# An antibody interface on a STAS/SEC14 domain-containing protein

A phenylalanine flanked by glycines marks this site on a STAS/SEC14 domain-containing protein from Alphaproteobacteria. It sits where a strand gives way to a loop, and the binder facing it is an antibody Fv.

Target sequence: MSLHFQPIHLSDTERQILFVDGGVVAVLVRLSDAHGDEAGRWSLEAGFGRVGDPNPPTFESLDEAQAWIKGQIG

Starting Fv: VH: QVQLQQWGAGLLKPSETLSLTCAVYGGSFSGYDYSWIRQPPGKGLEWIGEINDRGYALYNPSLKSRVTMSVDTSKNQFSLKVSSVTAADTAVYFCARLTDDSNIPDVWGKGTTVTVSS VL: QSVLTQPPSASGTPGQRVSISCSGSSSNIESLNVWWYQQLPGTAPKLLIFGNDERPSGVPDRFSGSKSGTSASLAISGLRSEDEADYYCAAQDIIQIMVVFGTGTKVTVL

Backbone model:
């Protein structure tokens, strides 16, 4: 299983796409100041397959997000 | 051998809601993810979206405002609703189970022909 | 909204090799795996190739896939009458965050 993040830079939102074995499994977005205590944390914007979750956690770092995503894949 | 059986109303008037259901037989429902794909008459395949066995759905952005998918694990079923249909929603609608390692549609239902009258 | 572009048709006589191109972009084919479907008339698609070049069990080795840059190709060697069908490529797209399909190619066996 080969994993890596690739940034996508849109004008107003920082995003990271997680690739696994030639497929996309997740899109993460960095939460803005409008999110209060969670500002600056990473949130799962979209998940393909088993990575998707109705109530995902937020993550302090991309490393934490990657570990969580690996757990969802199994 | 896993099989998908699908059903739902095939003739609709504009503004009605399309509702289709797909059931999984001869294999596991849990641990897999599912998709709906449609094909207008004489045209190609269009991905509508996918849903996992926990109820998380991901939708084609062009359809997202009108589409809802759901799962009922107690019945080994998943469903599609498309609101506010028009003639552009006329198509054969397929359900599919995705592979567990690559998330690719592999087992397909036979399709349900849906016609929206003009 | 991107779609993958395929020629609308291809034809050959029995025994010939037919190739079907699938043209995409950096947001799909170049970065991500490609898979292919065969759709016989009046039936659901059947998975033919995945992982760019891998065959599911039961798919004959005369079907092969390849990928270079933003394009993928399906080749059918030793063409047979039962290969007359529509063929679709597919991939994820990292900009639209969805699955995109090719426009489809009708293969005719003469």
């Amino acid at each position: 299983m080969s994993l890596h993040f690739q940034p996508i830079h849109l004008s107003d939102t920082e995003r990271q796409i997680l690739f696994v074995d030639g497929g996309v499994v997740a899109v993460l977005v960095r939460l803005s100041d409008a999110h209060g205590d969670e500002a600056g944390r990473w949130s799962l914007e979209a998940g393909f397959g088993r990575v998707g979750d109705p109530n995902p956690p937020t993550f302090e770092s991309l490393d934490e997000a990657q570990a969580w995503i690996k757990g969802q894949i199994g | 051998q896993v099989q998908l059986q699908q059903w739902g109303a095939g003739l609709l008037k504009p503004s009605e809601t399309l509702s289709l259901t797909c059931a999984v037989y001869g294999g596991s429902f849990s641990g897999y993810d599912y998709s709906w794909i449609r094909q207008p008459p004489g045209k190609g395949l269009e991905w509508i979206g996918e849903i996992n066995d926990r109820g998380y759905a991901l939708y084609n952005p062009s359809l997202k405002s009108r589409v809802t998918m759901s799962v009922d694990t107690s019945k080994n079923q998943f469903s599609l609703k498309v609101s506010s249909v028009t003639a552009a929603d006329t198509a054969v609608y397929f359900c599919a189970r995705l592979t567990d390692d690559s998330n690719i549609p592999d087992v397909w239902g036979k399709g349900t022909t849906v016609t929206v009258s003009s | 909204q991107s779609v993958l572009t395929q020629p609308p048709s291809a034809s050959g006589t029995p025994g010939q090799r037919v190739s079907i191109s699938c043209s995409g972009s950096s947001s799909n084919i170049e970065s991500l795996n490609v898979w292919w479907y065969q759709q016989l008339p009046g039936t659901a698609p059947k998975l033919l190739i995945f992982g760019n070049d891998e065959r599911p069990s039961g798919v004959p080795d005369r079907f092969s896939g390849s990928k270079s840059g933003t394009s993928a190709s399906l080749a059918i060697s030793g063409l047979r009458s039962e290969d007359e069908a529509d063929y679709y490529c597919a991939a994820q797209d990292i900009i639209q965050i969805m699955v995109v399909f090719g426009t489809g190619t009708k293969v005719t066996v003469l």

All structures and outcomes here are computed, not measured. Numbering runs sequentially along each chain rather than following an antibody scheme. Each step mutates the parent sequence, meaning the best design up to that point.

## The Gly47–Pro54 segment and the Val24 strand

Step 1. Owing to heavy-chain Y56N/light-chain I97F, the complex is predicted to weaken greatly. In CDR-H2, Asn56 still meets the target's Gly52–Pro54 loop but loses the tyrosine's packing and hydrogen bond to Gly47. In CDR-L3, Phe97 trades target Phe48 for Glu45 and Ala46. Either loss could be responsible.

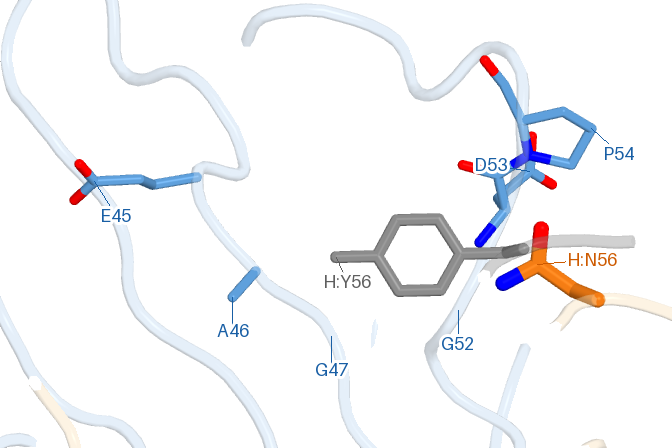
Heavy-chain Y56N near target Gly47 and Gly52–Pro54, with the old side chain gray, the new one orange and target residues blue. Dashes in these pictures mark polar contacts in a single prediction; the description keeps to bonds found in a majority of the models.

Step 2. The binder with heavy-chain R54F is expected to bind far less avidly than the parent sequence. This CDR-H2 arginine hydrogen-bonds to the target backbone at Arg50 and Gly52 and forms a salt bridge with target Asp53. Phenylalanine can do neither and only grazes Gly52, which suggests that this loop needs a polar partner.

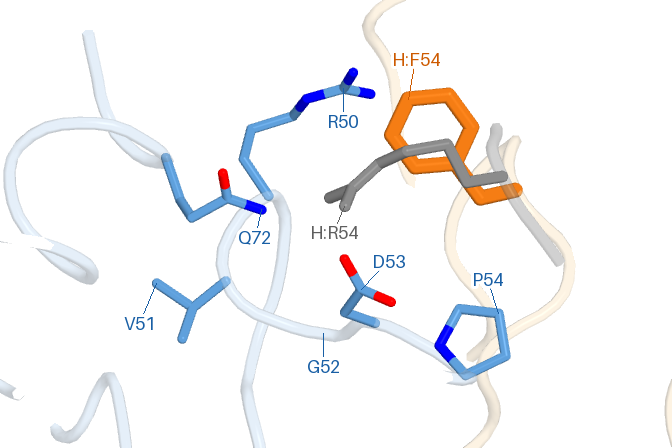
Heavy-chain R54F beside target Arg50, Gly52 and Asp53.

Step 3. The short prediction for heavy-chain G31A/Y56F: likely much worse binding. In CDR-H1, Ala31 loses the glycine's backbone hydrogen bond to target Arg50. Phe56 keeps its ring against the loop but, lacking a hydroxyl, gives up target Gly47. Both lost bonds are plausible causes, and the pair cannot separate them.

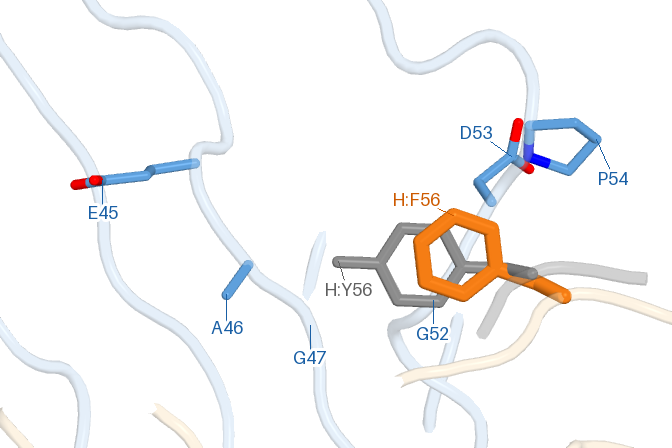
Heavy-chain Y56F near target Gly47 and Gly52–Pro54.

Step 4. With light-chain Q92N installed, the Fv is predicted to be an inferior binder. Gln92 in CDR-L3 hydrogen-bonds to the backbone of target Val24 and rests against Val24 and Phe48. Asparagine keeps only the Val24 packing, probably because its amide falls one methylene short.

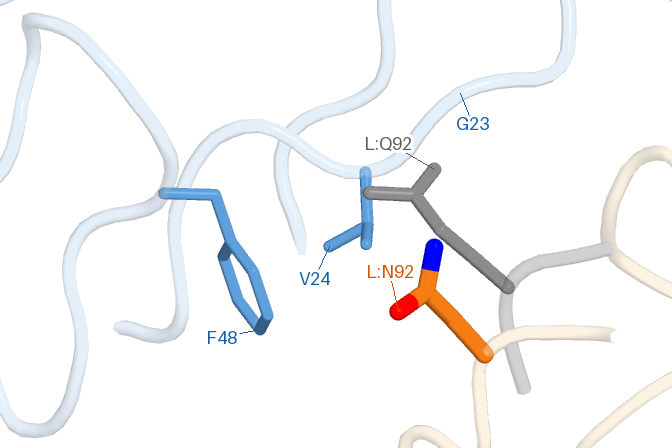
Light-chain Q92N with target Gly23, Val24 and Phe48.

Step 5. Owing to heavy-chain R54T/light-chain M98L, the modelled complex weakens sharply. The variant cannot be placed reliably, so its contacts are unknown. Light-chain Met98 only brushes target Phe48, whereas threonine lacks the reach and charge that heavy-chain Arg54 uses. Step 2 makes R54T the likelier cause, though it is not isolated here.

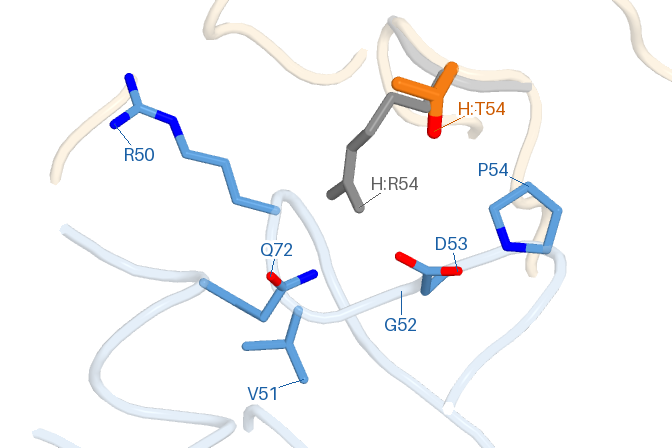
Heavy-chain R54T, overlaid on the parent's pose, near target Arg50, Gly52 and Asp53.

## The Phe19–Val25 hairpin

Step 6. The binder with light-chain L32V is expected to bind more avidly than the parent sequence. In CDR-L1, leucine touches target Phe19, Gly23 and Val24, while the smaller valine retains only Val24. Neighbouring light-chain Asn33 gains a hydrogen bond to the backbone of target Gly22, but heavy-chain Tyr56 loses its bond to target Gly47. These contacts do not clearly explain the gain. L32V is carried forward.

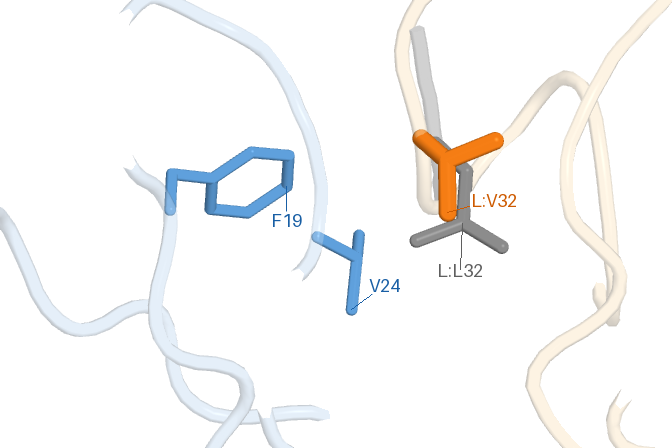
Light-chain L32V near target Phe19 and Val24, with the old binder overlaid on the new pose.

Step 7. The short prediction for heavy-chain N103F/light-chain S31L: likely better binding. Both original residues merely skim the target. Phe103 in CDR-H3 now lies against target Val25 and Phe48, and Leu31 in CDR-L1 meets target Phe19. Heavy-chain Tyr56 also recovers its bond to Gly47. Added hydrophobic burial may explain the gain, though neither mutation is tested alone. Both join the parent sequence.

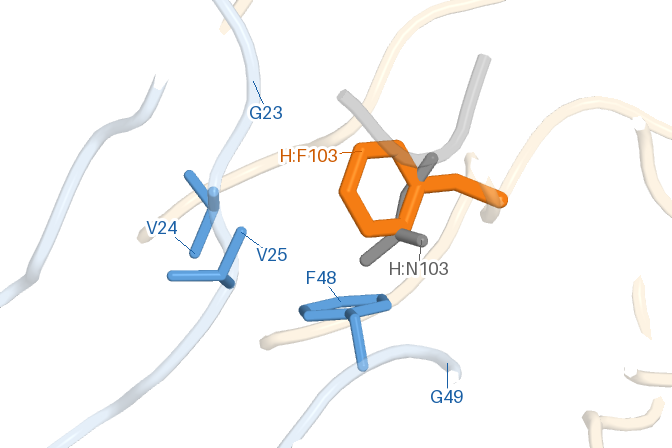
Heavy-chain N103F with target Val24, Val25 and Phe48.

Step 8. With light-chain N33T installed, the Fv is computed to be an inferior binder. Asn33 hydrogen-bonds to the target backbone at both Asp21 and Gly22. Threonine holds Gly22 but loses Asp21, suggesting that the longer amide suits this turn better.

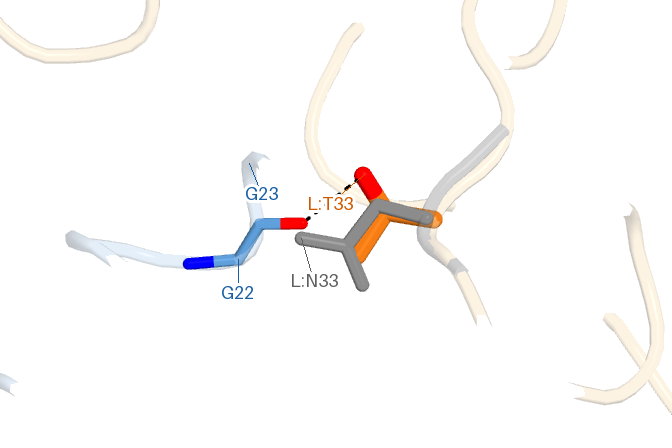
Light-chain N33T near target Gly22 and Gly23, with the old binder overlaid on the new pose.

## Around Phe48, Gly49 and Arg50

Step 9. With heavy-chain D33E/Y56K, the complex is predicted to stay about as stable as before. Glu33 in CDR-H1 keeps the aspartate's salt bridge to target Arg50, though not the bond to its backbone. Lys56 preserves the hydrogen bond to target Gly47 and adds one to the Val51 backbone, so a long donor may be able to replace tyrosine. Neither mutation is kept.

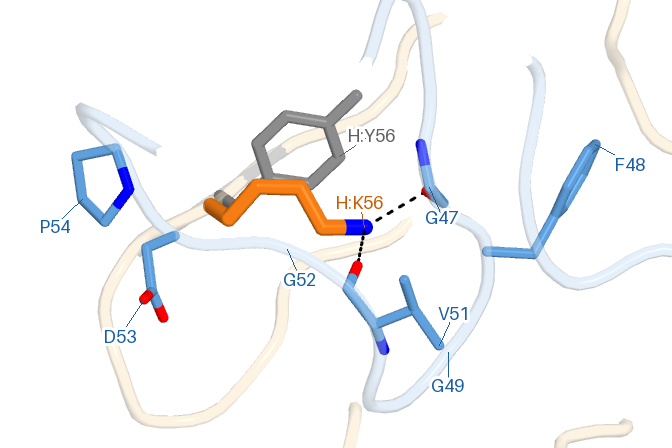
Heavy-chain Y56K with target Gly47, Val51, Gly52 and Asp53.

Step 10. The binder with heavy-chain D33T is expected to bind about as avidly as the parent sequence. Threonine gives up the salt bridge and hydrogen bond to target Arg50 and bonds to the Gly49 backbone instead. The negative charge therefore appears dispensable. The parent keeps Asp33.

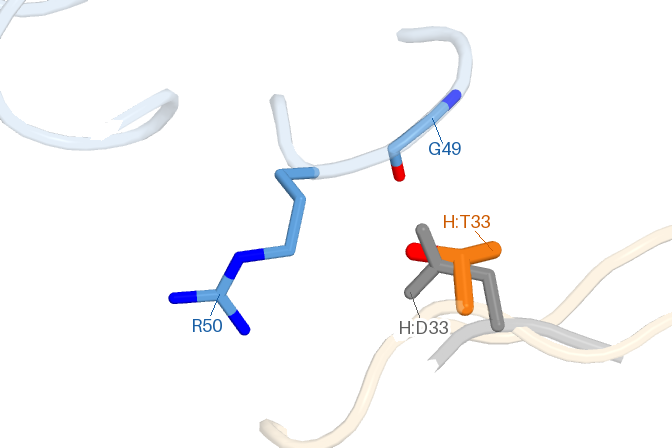
Heavy-chain D33T beside target Gly49 and Arg50.

Step 11. The short prediction for heavy-chain N52S/light-chain L31I: likely much worse binding. Asn52 in CDR-H2 bridges the target backbone at Gly49 and Gly52, and the shorter serine makes neither hydrogen bond. Light-chain Ile31 largely withdraws from target Phe19. The Fv shifts, and heavy-chain Gly31 and Arg54 lose their bonds to target Arg50. Asn52 may hold the loops in register, but L31I could contribute too.

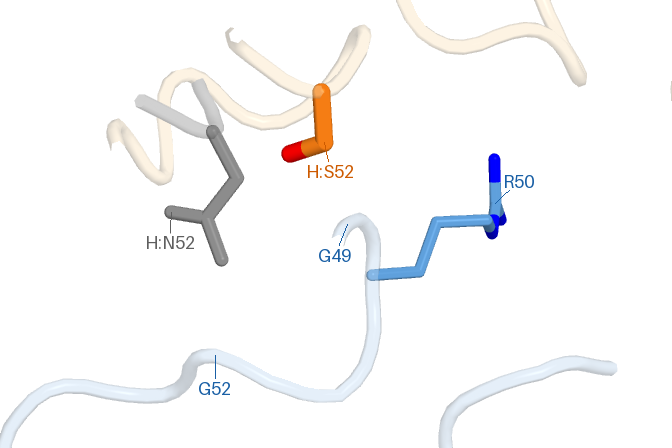
Heavy-chain N52S with target Gly49, Arg50 and Gly52.

Step 12. With heavy-chain S102T/light-chain Q92L installed, the Fv is predicted to be an inferior binder. Heavy-chain position 102 has no consistent target contact before or after. Light-chain Leu92 still sits against target Val24 and Phe48 but cannot hydrogen-bond to the Val24 backbone. Step 4 loses the same bond, making it the probable common cause.

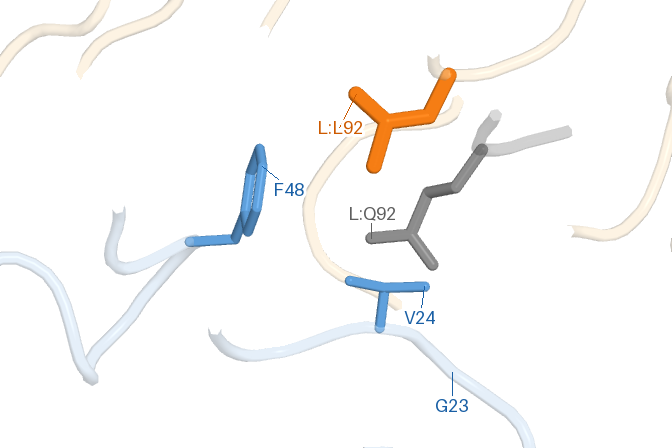
Light-chain Q92L beside target Gly23, Val24 and Phe48.

Step 13. After heavy-chain Y32L, the modelled complex holds about as well as before. This CDR-H1 tyrosine only grazes target Arg50, and leucine makes no lasting contact, so there is apparently little to lose. The mutation is not kept.

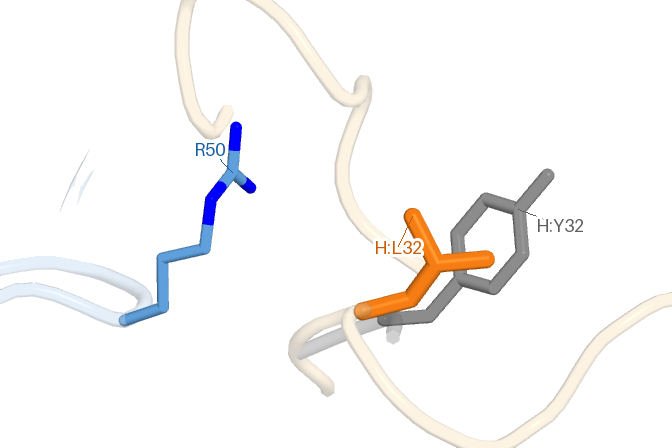
Heavy-chain Y32L near target Arg50.

Step 14. The binder with heavy-chain D33V/light-chain L31S is expected to bind more avidly than the parent sequence. Heavy-chain Val33 lies against target Gly49 and Arg50 without the aspartate's polar bonds. Light-chain position 31 returns to serine and nearly leaves target Phe19. The contact changes are mostly losses and do not explain the gain. Both mutations are carried forward.

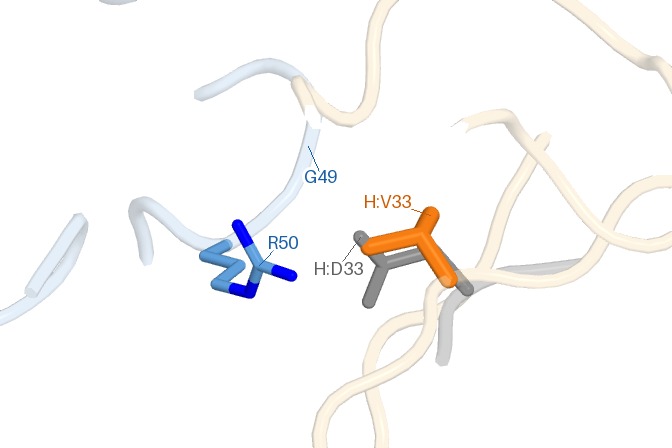
Heavy-chain D33V beside target Gly49 and Arg50.

Step 15. The short prediction for heavy-chain V33T: likely no change. Threonine, similar in shape, keeps target Gly49 and hydrogen-bonds to its backbone, but loses the Arg50 packing. Because threonine roughly matches both aspartate and valine, the gain in step 14 cannot be assigned to valine alone. Val33 stays.

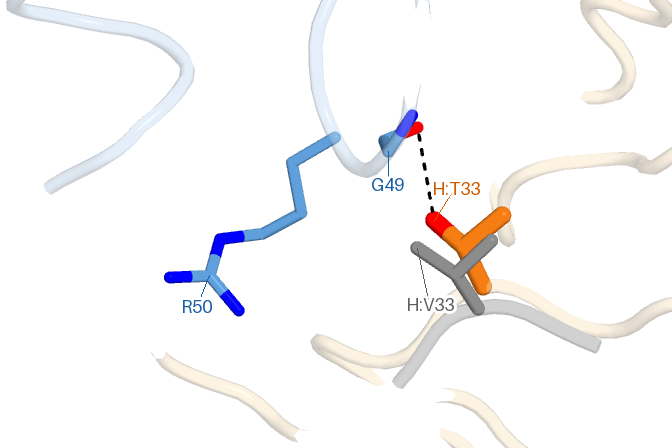
Heavy-chain V33T beside target Gly49 and Arg50.

## The Ile8 and Phe19 patch

Step 16. With light-chain I94N installed, the Fv is predicted to be a far inferior binder. Ile94 in CDR-L3 covers target Ile8 and Phe19, while asparagine keeps Phe19 but exchanges Ile8 for Gln6. The Fv moves, and heavy-chain Gly31 and Val33 lose their hold on target Arg50. A polar amide probably fits this hydrophobic patch poorly.

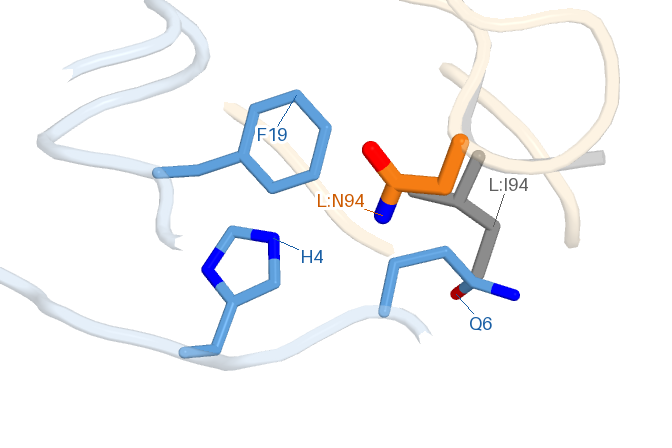
Light-chain I94N near target His4, Gln6 and Phe19, with the old binder overlaid on the new pose.

## The whole interface

The best design is the one from step 14, which differs from the start by heavy-chain D33V/N103F and light-chain L32V. It is predicted to bind far better than the starting Fv, and its interface is modelled with confidence.

Final Fv: VH: QVQLQQWGAGLLKPSETLSLTCAVYGGSFSGYVYSWIRQPPGKGLEWIGEINDRGYALYNPSLKSRVTMSVDTSKNQFSLKVSSVTAADTAVYFCARLTDDSFIPDVWGKGTTVTVSS VL: QSVLTQPPSASGTPGQRVSISCSGSSSNIESVNVWWYQQLPGTAPKLLIFGNDERPSGVPDRFSGSKSGTSASLAISGLRSEDEADYYCAAQDIIQIMVVFGTGTKVTVL

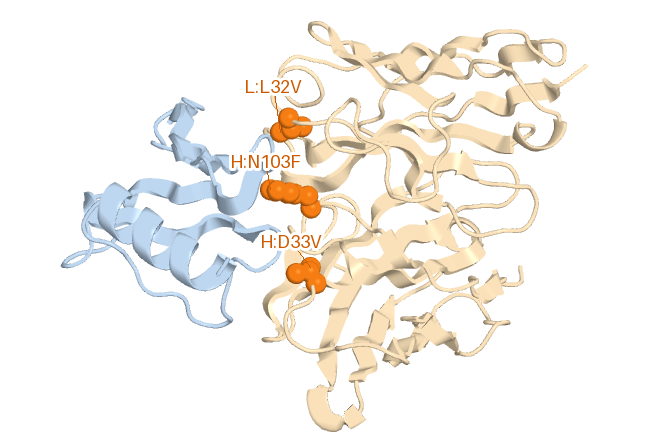
The final complex, with the target pale blue, the binder pale orange and side chains that differ from the start as orange spheres.

Along the target's exposed backbone, the predictions favor hydrogen-bonding side chains with enough reach. Single mutations support heavy-chain Arg54 at Arg50–Asp53, light-chain Gln92 at Val24 and light-chain Asn33 at Asp21–Gly22. Paired mutations suggest, less firmly, keeping heavy-chain Gly31, Asn52 and a long donor such as tyrosine or lysine at heavy-chain position 56.

On the strands, the predictions favor hydrophobic side chains: light-chain Ile94 over target Ile8 and Phe19, and valine rather than leucine at light-chain position 32. Heavy-chain Phe103 and light-chain Ile97 fit this pattern, although neither is tested alone.

Heavy-chain position 32 tolerates leucine, and position 33 needs no charge. The changes to avoid are shortening the side chains that reach the target backbone from CDR-H2 and the light chain, removing their hydrogen-bonding groups, and placing a polar amide at light-chain position 94.